# Fitting a nanobody to eIF5A

How does a binder grip a surface where greasy side chains lie among lysines and exposed backbone groups? Burying nonpolar surface is favorable, but any polar group that loses its water needs a new partner. A nanobody faces this problem at a site built largely from β-strands on eukaryotic translation initiation factor 5A (eIF5A). All structures and binding effects here are computed predictions, with no experiments behind them.

Target sequence: MSDDEGQFAEGGAQVGSLTYPMQAGALKKGGYICINGRPCKVIDLSVSKTGKHGHAKVSIVALDIFTGNKMEDQAPSTHNVEVPFVKTATYSVLDIQEDREDPSKPAHLSLMDDEGETRDNLDMPPNAELAGQIKEQFDAGKDVLVVVVSAMGIDQILSFKNAAER

Starting nanobody: ELQLVESGGGLVQAGGSLTVSCAASGDNLVGYYVGWSRQAPGKERELVAEIIFAGATNYADTVKGRFTISRDNAKNTLYLQMNSLKPEDTAMYYCAANEDSFSLDFDHWGQGTQVTVSG

Co-folded model of the target and the binder:
């Protein structure tokens, strides 16, 4: 258990709050949900009534937004589930620095936002195909933009594009 | 402006296979949320397959194990390989995209290609 004061009152803490509550019945495909402490995007939902009491149950299928792992959960439609705050930001790639001493480590990136502020402590994504595509375009001299997604304390590049104009 | 043009539809016997393609122009699809939807006459459009963040793929239950979505970034083309086709797969198939890779709403659509499964 974290000893961050914001984590003691999960869902209610202002500064340390990584999630907010939502009734399970309010979830929609494309929304987000926390499952087993992981930020996930809902890809399928089904609702069933249970027994003579008329209580609806929501069955949820989601993907971990960073790993792509399939996650499943169920909750009564009136129960609160946790929903992560998810932020996206786009950066220009300024430099890619390989870790020559440990080739198993991901390359390090220097990034710049559209206001000119730099960010230099983010690694290439762990998905090797995506990382290779970014590297290939950057080495070809193209202006590469990466999309960084932030949720529940994780920042990771999840996509990229070539800039059409600067 | 991104333009999407589907091709490869046609008439196919039940149990057969077909690949439909979606050529993009005006922008490249790298980084886009992309997918295939279909609409049978009198029915609502339904999502068939999608590629989302980090190369994750998702399929409608009715097509899992039979359909495969793929993308060729060099050709700026999205594909849907359809195997073991059934009469209920008959529909107009639409390619769709959104520049926001975390949106599940498509805002660019092709005009569609008809797939008809007989027999």
């Amino acid at each position: 258990m974290s000893d961050d004061e914001g984590q003691f009152a999960e869902g209610g803490a202002q500064v340390g709050s990584l999630t907010y509550p939502m009734q399970a019945g309010a979830l929609k495909k494309g929304g987000y949900i926390c499952i087993n402490g992981r930020p996930c995007k809902v890809i399928d939902l089904s609702v069933s009534k249970t027994g003579k009491h008329g209580h609806a149950k929501v069955s949820i299928v989601a993907l971990d937004i960073f790993t792509g792992n399939k996650m499943e959960d169920q909750a009564p439609s009136t129960h609160n589930v946790e929903v992560p705050f998810v932020k996206t930001a786009t950066y220009s790639v300024l430099d890619i620095q390989e870790d020559r001493e440990d080739p198993s480590k991901p390359a390090h990136l220097s990034l710049m936002d559209d206001e000119g502020e730099t960010r230099d402590n983010l690694d290439m994504p762990p998905n090797a195909e995506l990382a290779g595509q970014i590297k290939e375009q950057f080495d070809a001299g193209k202006d590469v933009l990466v999309v960084v997604v932030s949720a529940m304390g994780i920042d990771q590049i999840l996509s990229f594009k070539n800039a059409a104009e600067r | 402006e991104l333009q999407l043009v589907e091709s490869g539809g046609g008439l196919v016997q039940a149990g057969g296979s077909l690949t439909v393609s979606c050529a993009a122009s005006g922008d490249n699809l790298v980084g886009y949320y992309v997918g295939w939807s279909r609409q049978a006459p009198g029915k609502e459009r339904e999502l068939v397959a999608e590629i989302i963040f980090a190369g994750a793929t998702n399929y409608a239950d009715t097509v899992k194990g039979r359909f495969t979505i793929s993308r060729d970034n060099a050709k700026n083309t999205l594909y849907l390989q359809m195997n073991s086709l059934k009469p209920e797969d008959t529909a107009m198939y639409y390619c769709a995209a959104n520049e926001d890779s975390f949106s599940l709403d498509f805002d660019h659509w092709g005009q569609g290609t008809q797939v008809t499964v007989s027999g």

Residues are numbered sequentially along each chain, without an antibody numbering scheme. Each round mutates the running best and is compared with it.

## The CDR2 loop

Q: In round 1, binder Phe53 rests against target Lys41 and Ile65. What does F53W do?

A: It is predicted to strengthen binding and becomes the running best. Trp53 keeps both contacts, reaches target Leu63 and Leu158, and hydrogen-bonds to the Ile65 backbone. The larger ring and its NH donor probably outweigh the loss of a salt bridge between binder Glu99 and target Lys161.

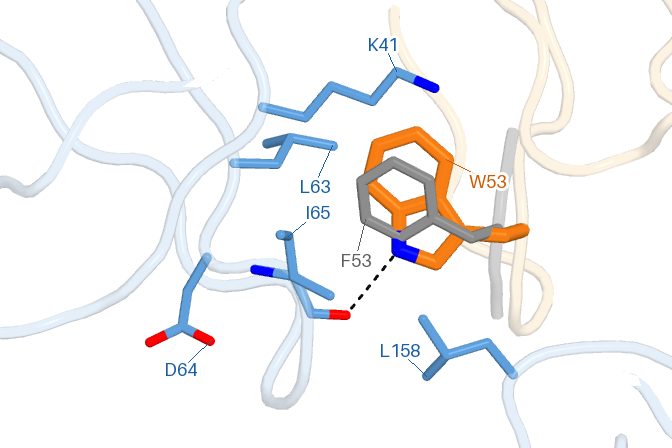
F53W, with the old side chain gray, the new one orange, and target residues including Lys41, Leu63, Ile65 and Leu158 blue. In every panel, a dashed line is a polar contact in that particular model; the discussion ignores those that don't recur across predictions.

Q: Binder Ala54 hydrogen-bonds through its backbone to target Asn127 and Leu158. How does A54L fare in round 2?

A: The mutation is predicted to strengthen binding and is carried forward. Leu54 lies against target Thr67, Asn127 and Leu158, keeping the backbone bond to Asn127 but losing the one to Leu158. Binder Glu99 also regains contact with target Lys161. Extra buried surface is the likely benefit.

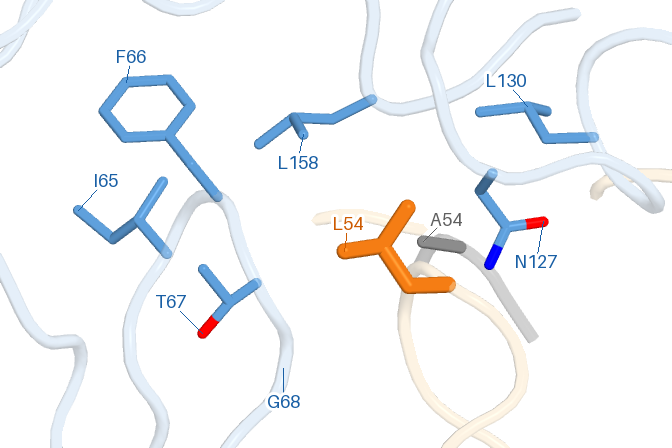
A54L beside target Thr67, Asn127 and Leu158.

## CDR3, with CDR1

Q: Binder Phe102, in CDR3, sits among target Tyr32, Lys41, Ile65, Val149 and Leu158, its backbone hydrogen-bonded to Lys41. What follows from F102Y in round 3?

A: Binding is predicted to weaken, so phenylalanine stays. The contacts are unchanged and do not explain the result, though a hydroxyl may be costly to bury in this largely nonpolar pocket.

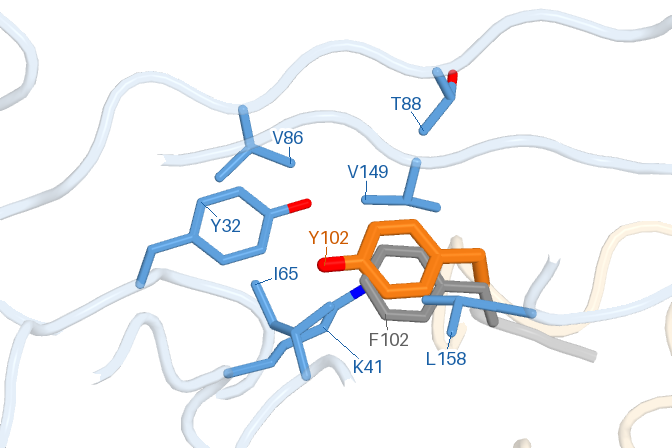
F102Y among target Tyr32, Lys41, Ile65, Val149 and Leu158.

Q: Round 4 pairs F102Y, in that same pocket, with G31L in CDR1, where binder Gly31 grazes target Phe160. What happens?

A: The pair is predicted to weaken binding greatly and is dropped. No reliable bound arrangement emerges. Since F102Y alone costs less, Leu31 seems to add a penalty, at least in this combination.

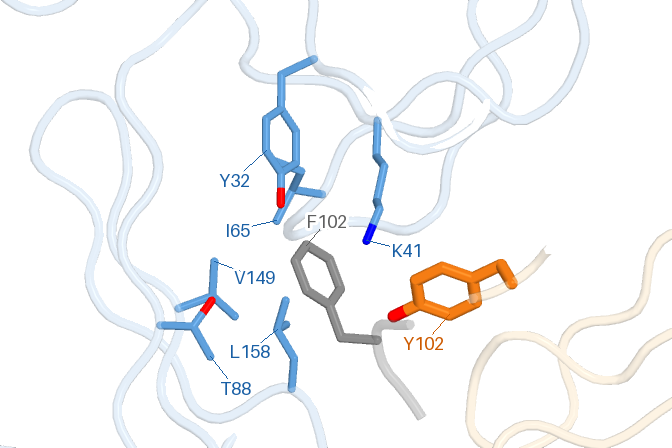
F102Y laid onto the earlier design's pose, near target Tyr32, Ile65 and Val149.

Q: Binder Glu99 forms a salt bridge with target Lys161 in the running best, while Phe102 fills its pocket. What do E99Y and F102T do in round 5?

A: Together they are predicted to weaken binding sharply, and neither is kept. Tyr99 touches Lys161 without the charge pairing, and Thr102 only brushes target Val86 and Thr88. The nanobody shifts, making new contacts with target Glu129, Lys161 and Asn162, while binder Leu54 leaves target Leu158 and binder Leu104 leaves target Ile43. An emptied pocket is a plausible cause, but the two mutations are not separated.

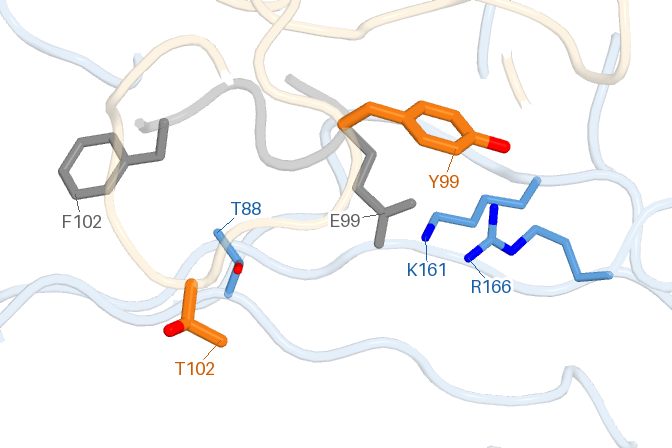
F102T and E99Y near target Thr88, Lys161 and Arg166, with the old binder laid onto the new pose.

Q: Round 6 tries F102D, exchanging the binder's ring beside target Ile65, Val149 and Leu158 for a carboxylate. What is the effect?

A: Predicted binding weakens greatly, and the running best stands. The variant cannot be placed with confidence. Aspartate is probably too short for the pocket and too costly to strip of water.

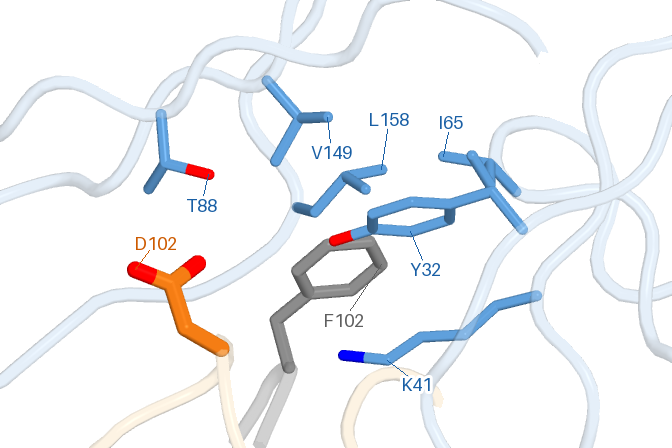
F102D laid onto the earlier design's pose, among target Lys41, Ile65, Val149 and Leu158.

Q: Binder Leu104 leans on target Lys29, Lys41 and Ile43. How does L104R compare in round 7?

A: It is predicted to weaken binding and is set aside. Arg104 touches target Lys29 and Gly30 but gives up Lys41 and Ile43. Binder Val30 and Leu54 also lose their packing with target Gln133 and Asn127, respectively. Lost nonpolar contact and a positive charge near lysines may both contribute.

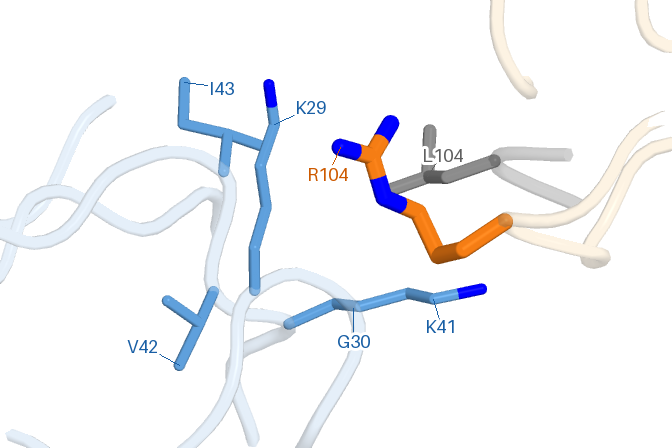
L104R beside target Lys29, Gly30, Lys41 and Ile43.

Q: Binder Ser101 hydrogen-bonds to target Ser159. What does S101P bring in round 8?

A: Proline is predicted to weaken binding, so serine remains. Pro101 makes only glancing contact with Ser159, binder Phe102 loses target Tyr32, and binder Val30 loses target Gln133. Besides removing the hydrogen bond, proline may constrain the loop and disturb the neighboring ring.

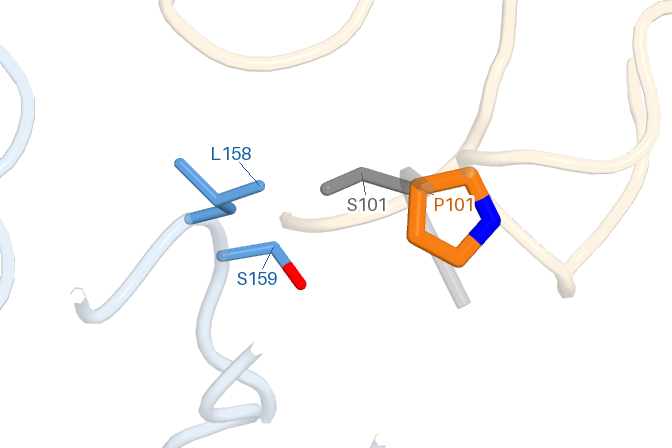
S101P next to target Leu158 and Ser159.

Q: Round 9 returns to binder Leu104, against target Lys29, Lys41 and Ile43. What about L104F?

A: Predicted binding is essentially unchanged, and the running best keeps leucine. Phe104 holds the same partners and adds target Gly30, while binder Val30 loses target Gln133. Taken with round 7, this suggests that nonpolar character matters more here than extra size.

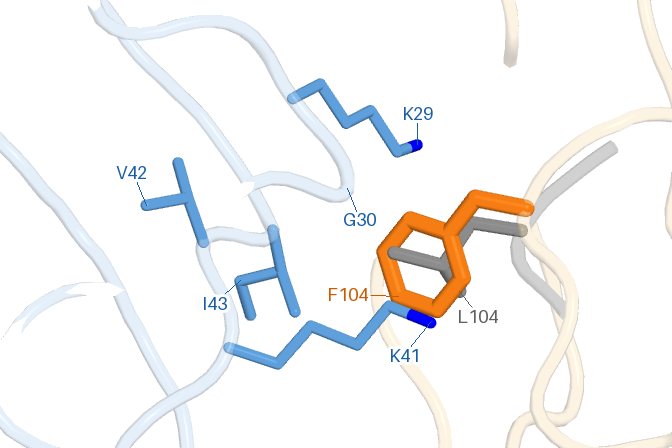
L104F beside target Lys29, Gly30, Lys41 and Ile43.

## CDR2 and CDR3 together

Q: Binder Leu54 contacts target Thr67, Asn127 and Leu158, the last of which also lines the pocket for binder Phe102. What do L54A and F102Y do in round 10?

A: They are predicted to weaken binding severely and are discarded. The modelled complex is too uncertain to read for contacts, but the direction agrees with rounds 2 and 3, which favor leucine and phenylalanine separately.

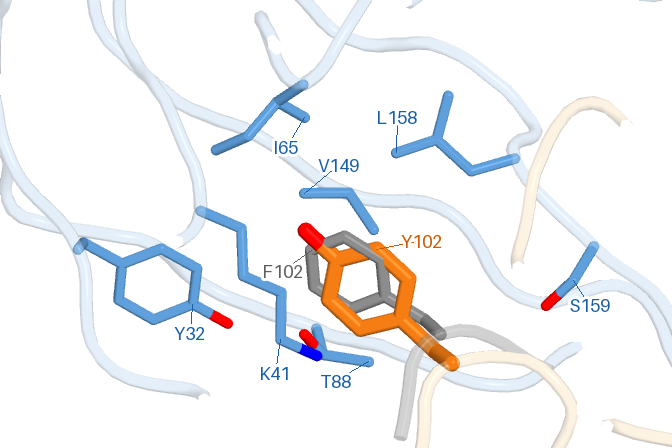
F102Y with target Tyr32, Lys41, Ile65 and Leu158.

Q: Round 11 combines W53F with N98T. Binder Trp53 touches target Lys41, Leu63, Ile65 and Leu158, whereas binder Asn98 has no persistent target contact. What results?

A: Binding is predicted to weaken greatly, with no dependable placement, so both mutations are dropped. Losing tryptophan probably contributes, given round 1. Asn98 might help shape CDR3, but it is never changed alone.

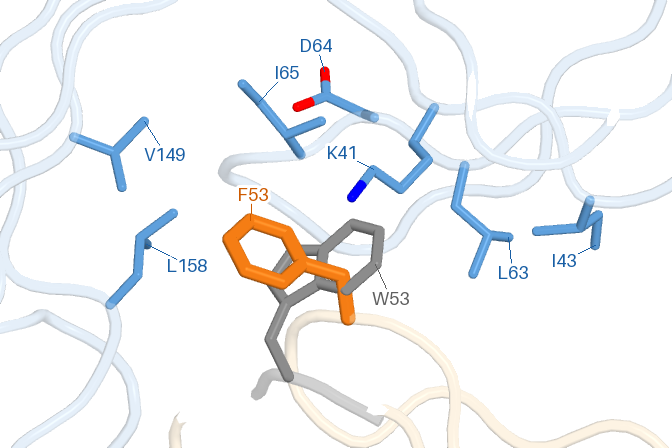
W53F near target Lys41, Leu63, Ile65 and Leu158.

Q: Binder Trp53 and Phe102 both touch target Lys41, Ile65 and Leu158. How does round 12, W53F with F102Y, turn out?

A: This combination is predicted to weaken binding by a wide margin and is not kept. The nanobody shifts, Phe53 lacks the hydrogen bond to Ile65, and neither it nor binder Leu54 reaches Leu158. Tyr102 bonds to the Ile65 backbone but loses target Tyr32 and Val149. The new hydrogen bond apparently cannot repay the lost packing.

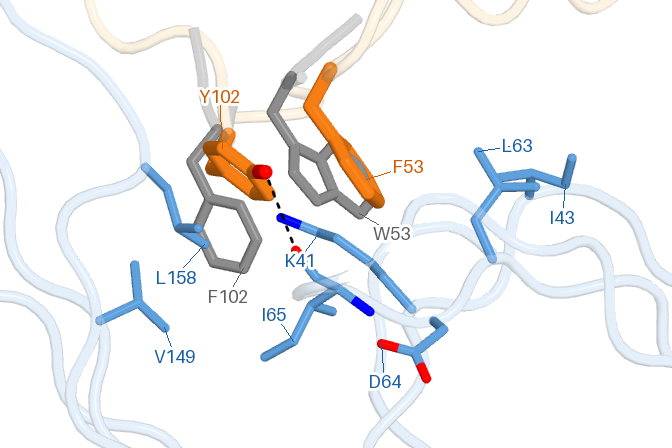
F102Y and W53F around target Lys41, Leu63, Ile65 and Leu158.

## CDR1 and CDR2

Q: Binder Gly31 skims target Phe160, and binder Ile52 rests on target Leu63. What do G31M and I52L do in round 13?

A: They are predicted to strengthen binding greatly, and both enter the running best. Met31 nestles against target Leu130 and Phe160, Leu52 spans target Ile43 and Leu63, and binder Ala56 now meets Leu63. Binder Lys64 also no longer sits close to the like-charged target Lys70.

Broader nonpolar burial probably explains the gain, though neither mutation can be credited alone. Flexible, unbranched methionine may fit better than the leucine of round 4, but the accompanying mutations differ.

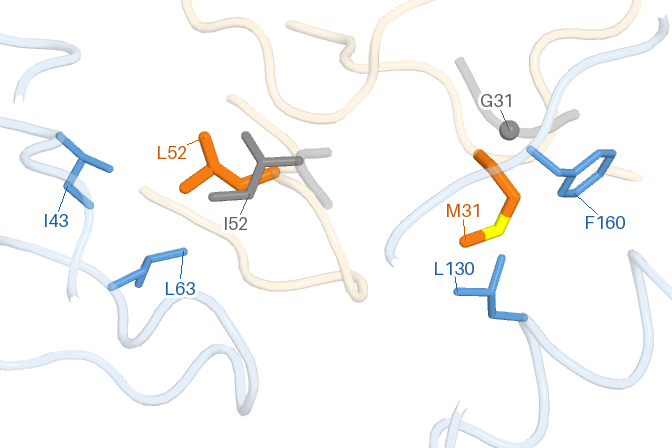
G31M and I52L with target Ile43, Leu63, Leu130 and Phe160.

Q: With binder Ala56 against target Leu63, what does A56I do in round 14?

A: The mutation is predicted to weaken binding sharply, so alanine stays. There is no trustworthy bound structure to explain why, although a bulky β-branched side chain may not fit where a methyl group does.

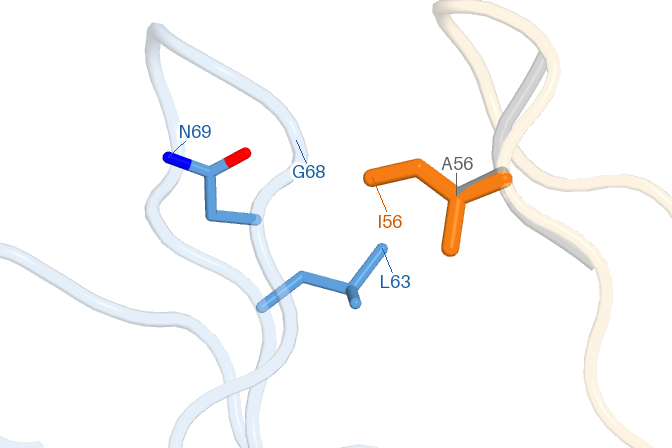
A56I laid onto the earlier design's pose, near target Leu63, Gly68 and Asn69.

## The pocket beneath CDR3

Q: Binder Phe102 still lies among target Tyr32, Lys41, Ile65, Val149 and Leu158. How does F102H fare in round 15?

A: Histidine is predicted to weaken binding greatly and is not adopted. Its placement is uncertain, but a smaller, more polar ring probably suits the pocket poorly, in line with the other polar replacements.

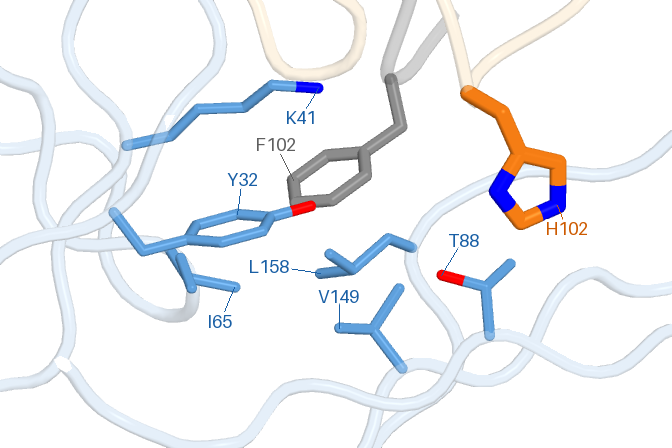
F102H laid onto the earlier design's pose, among target Tyr32, Ile65, Val149 and Leu158.

## The whole interface

The best design overall comes from round 13 and carries G31M, I52L, F53W and A54L. It is predicted to bind far more strongly than the start, and its interface is modelled with confidence.

Final nanobody: ELQLVESGGGLVQAGGSLTVSCAASGDNLVMYYVGWSRQAPGKERELVAEILWLGATNYADTVKGRFTISRDNAKNTLYLQMNSLKPEDTAMYYCAANEDSFSLDFDHWGQGTQVTVSG

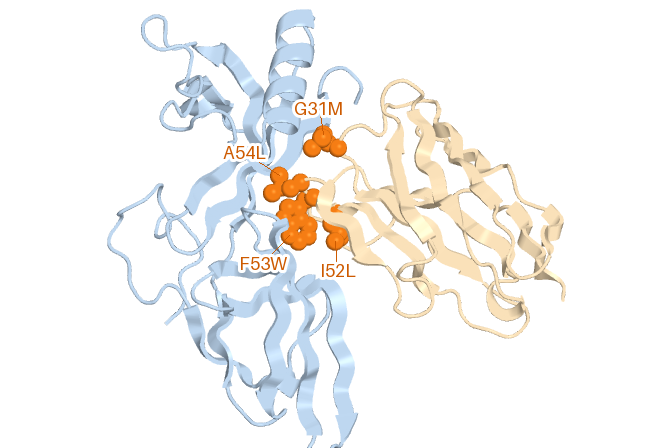
The final complex, with the target pale blue, the binder pale orange, and side chains that differ from the start as orange spheres.

The predictions favor broad nonpolar contact built around two aromatic binder residues. Phe102 fills the pocket of target Tyr32, Lys41, Ile65, Val149 and Leu158, while Trp53 covers target Lys41, Leu63 and Ile65 and hydrogen-bonds to the backbone. Around them, the preferred binder residues are leucine at 54 and, as a pair, methionine at 31 and leucine at 52. Position 104 accepts leucine or phenylalanine.

The predictions argue against polar or charged replacements at binder position 102, even tyrosine, and against arginine at 104, proline at 101 and isoleucine in place of the small Ala56. Added hydrophobic bulk appears to help only where the target has both room for it and surface left to cover.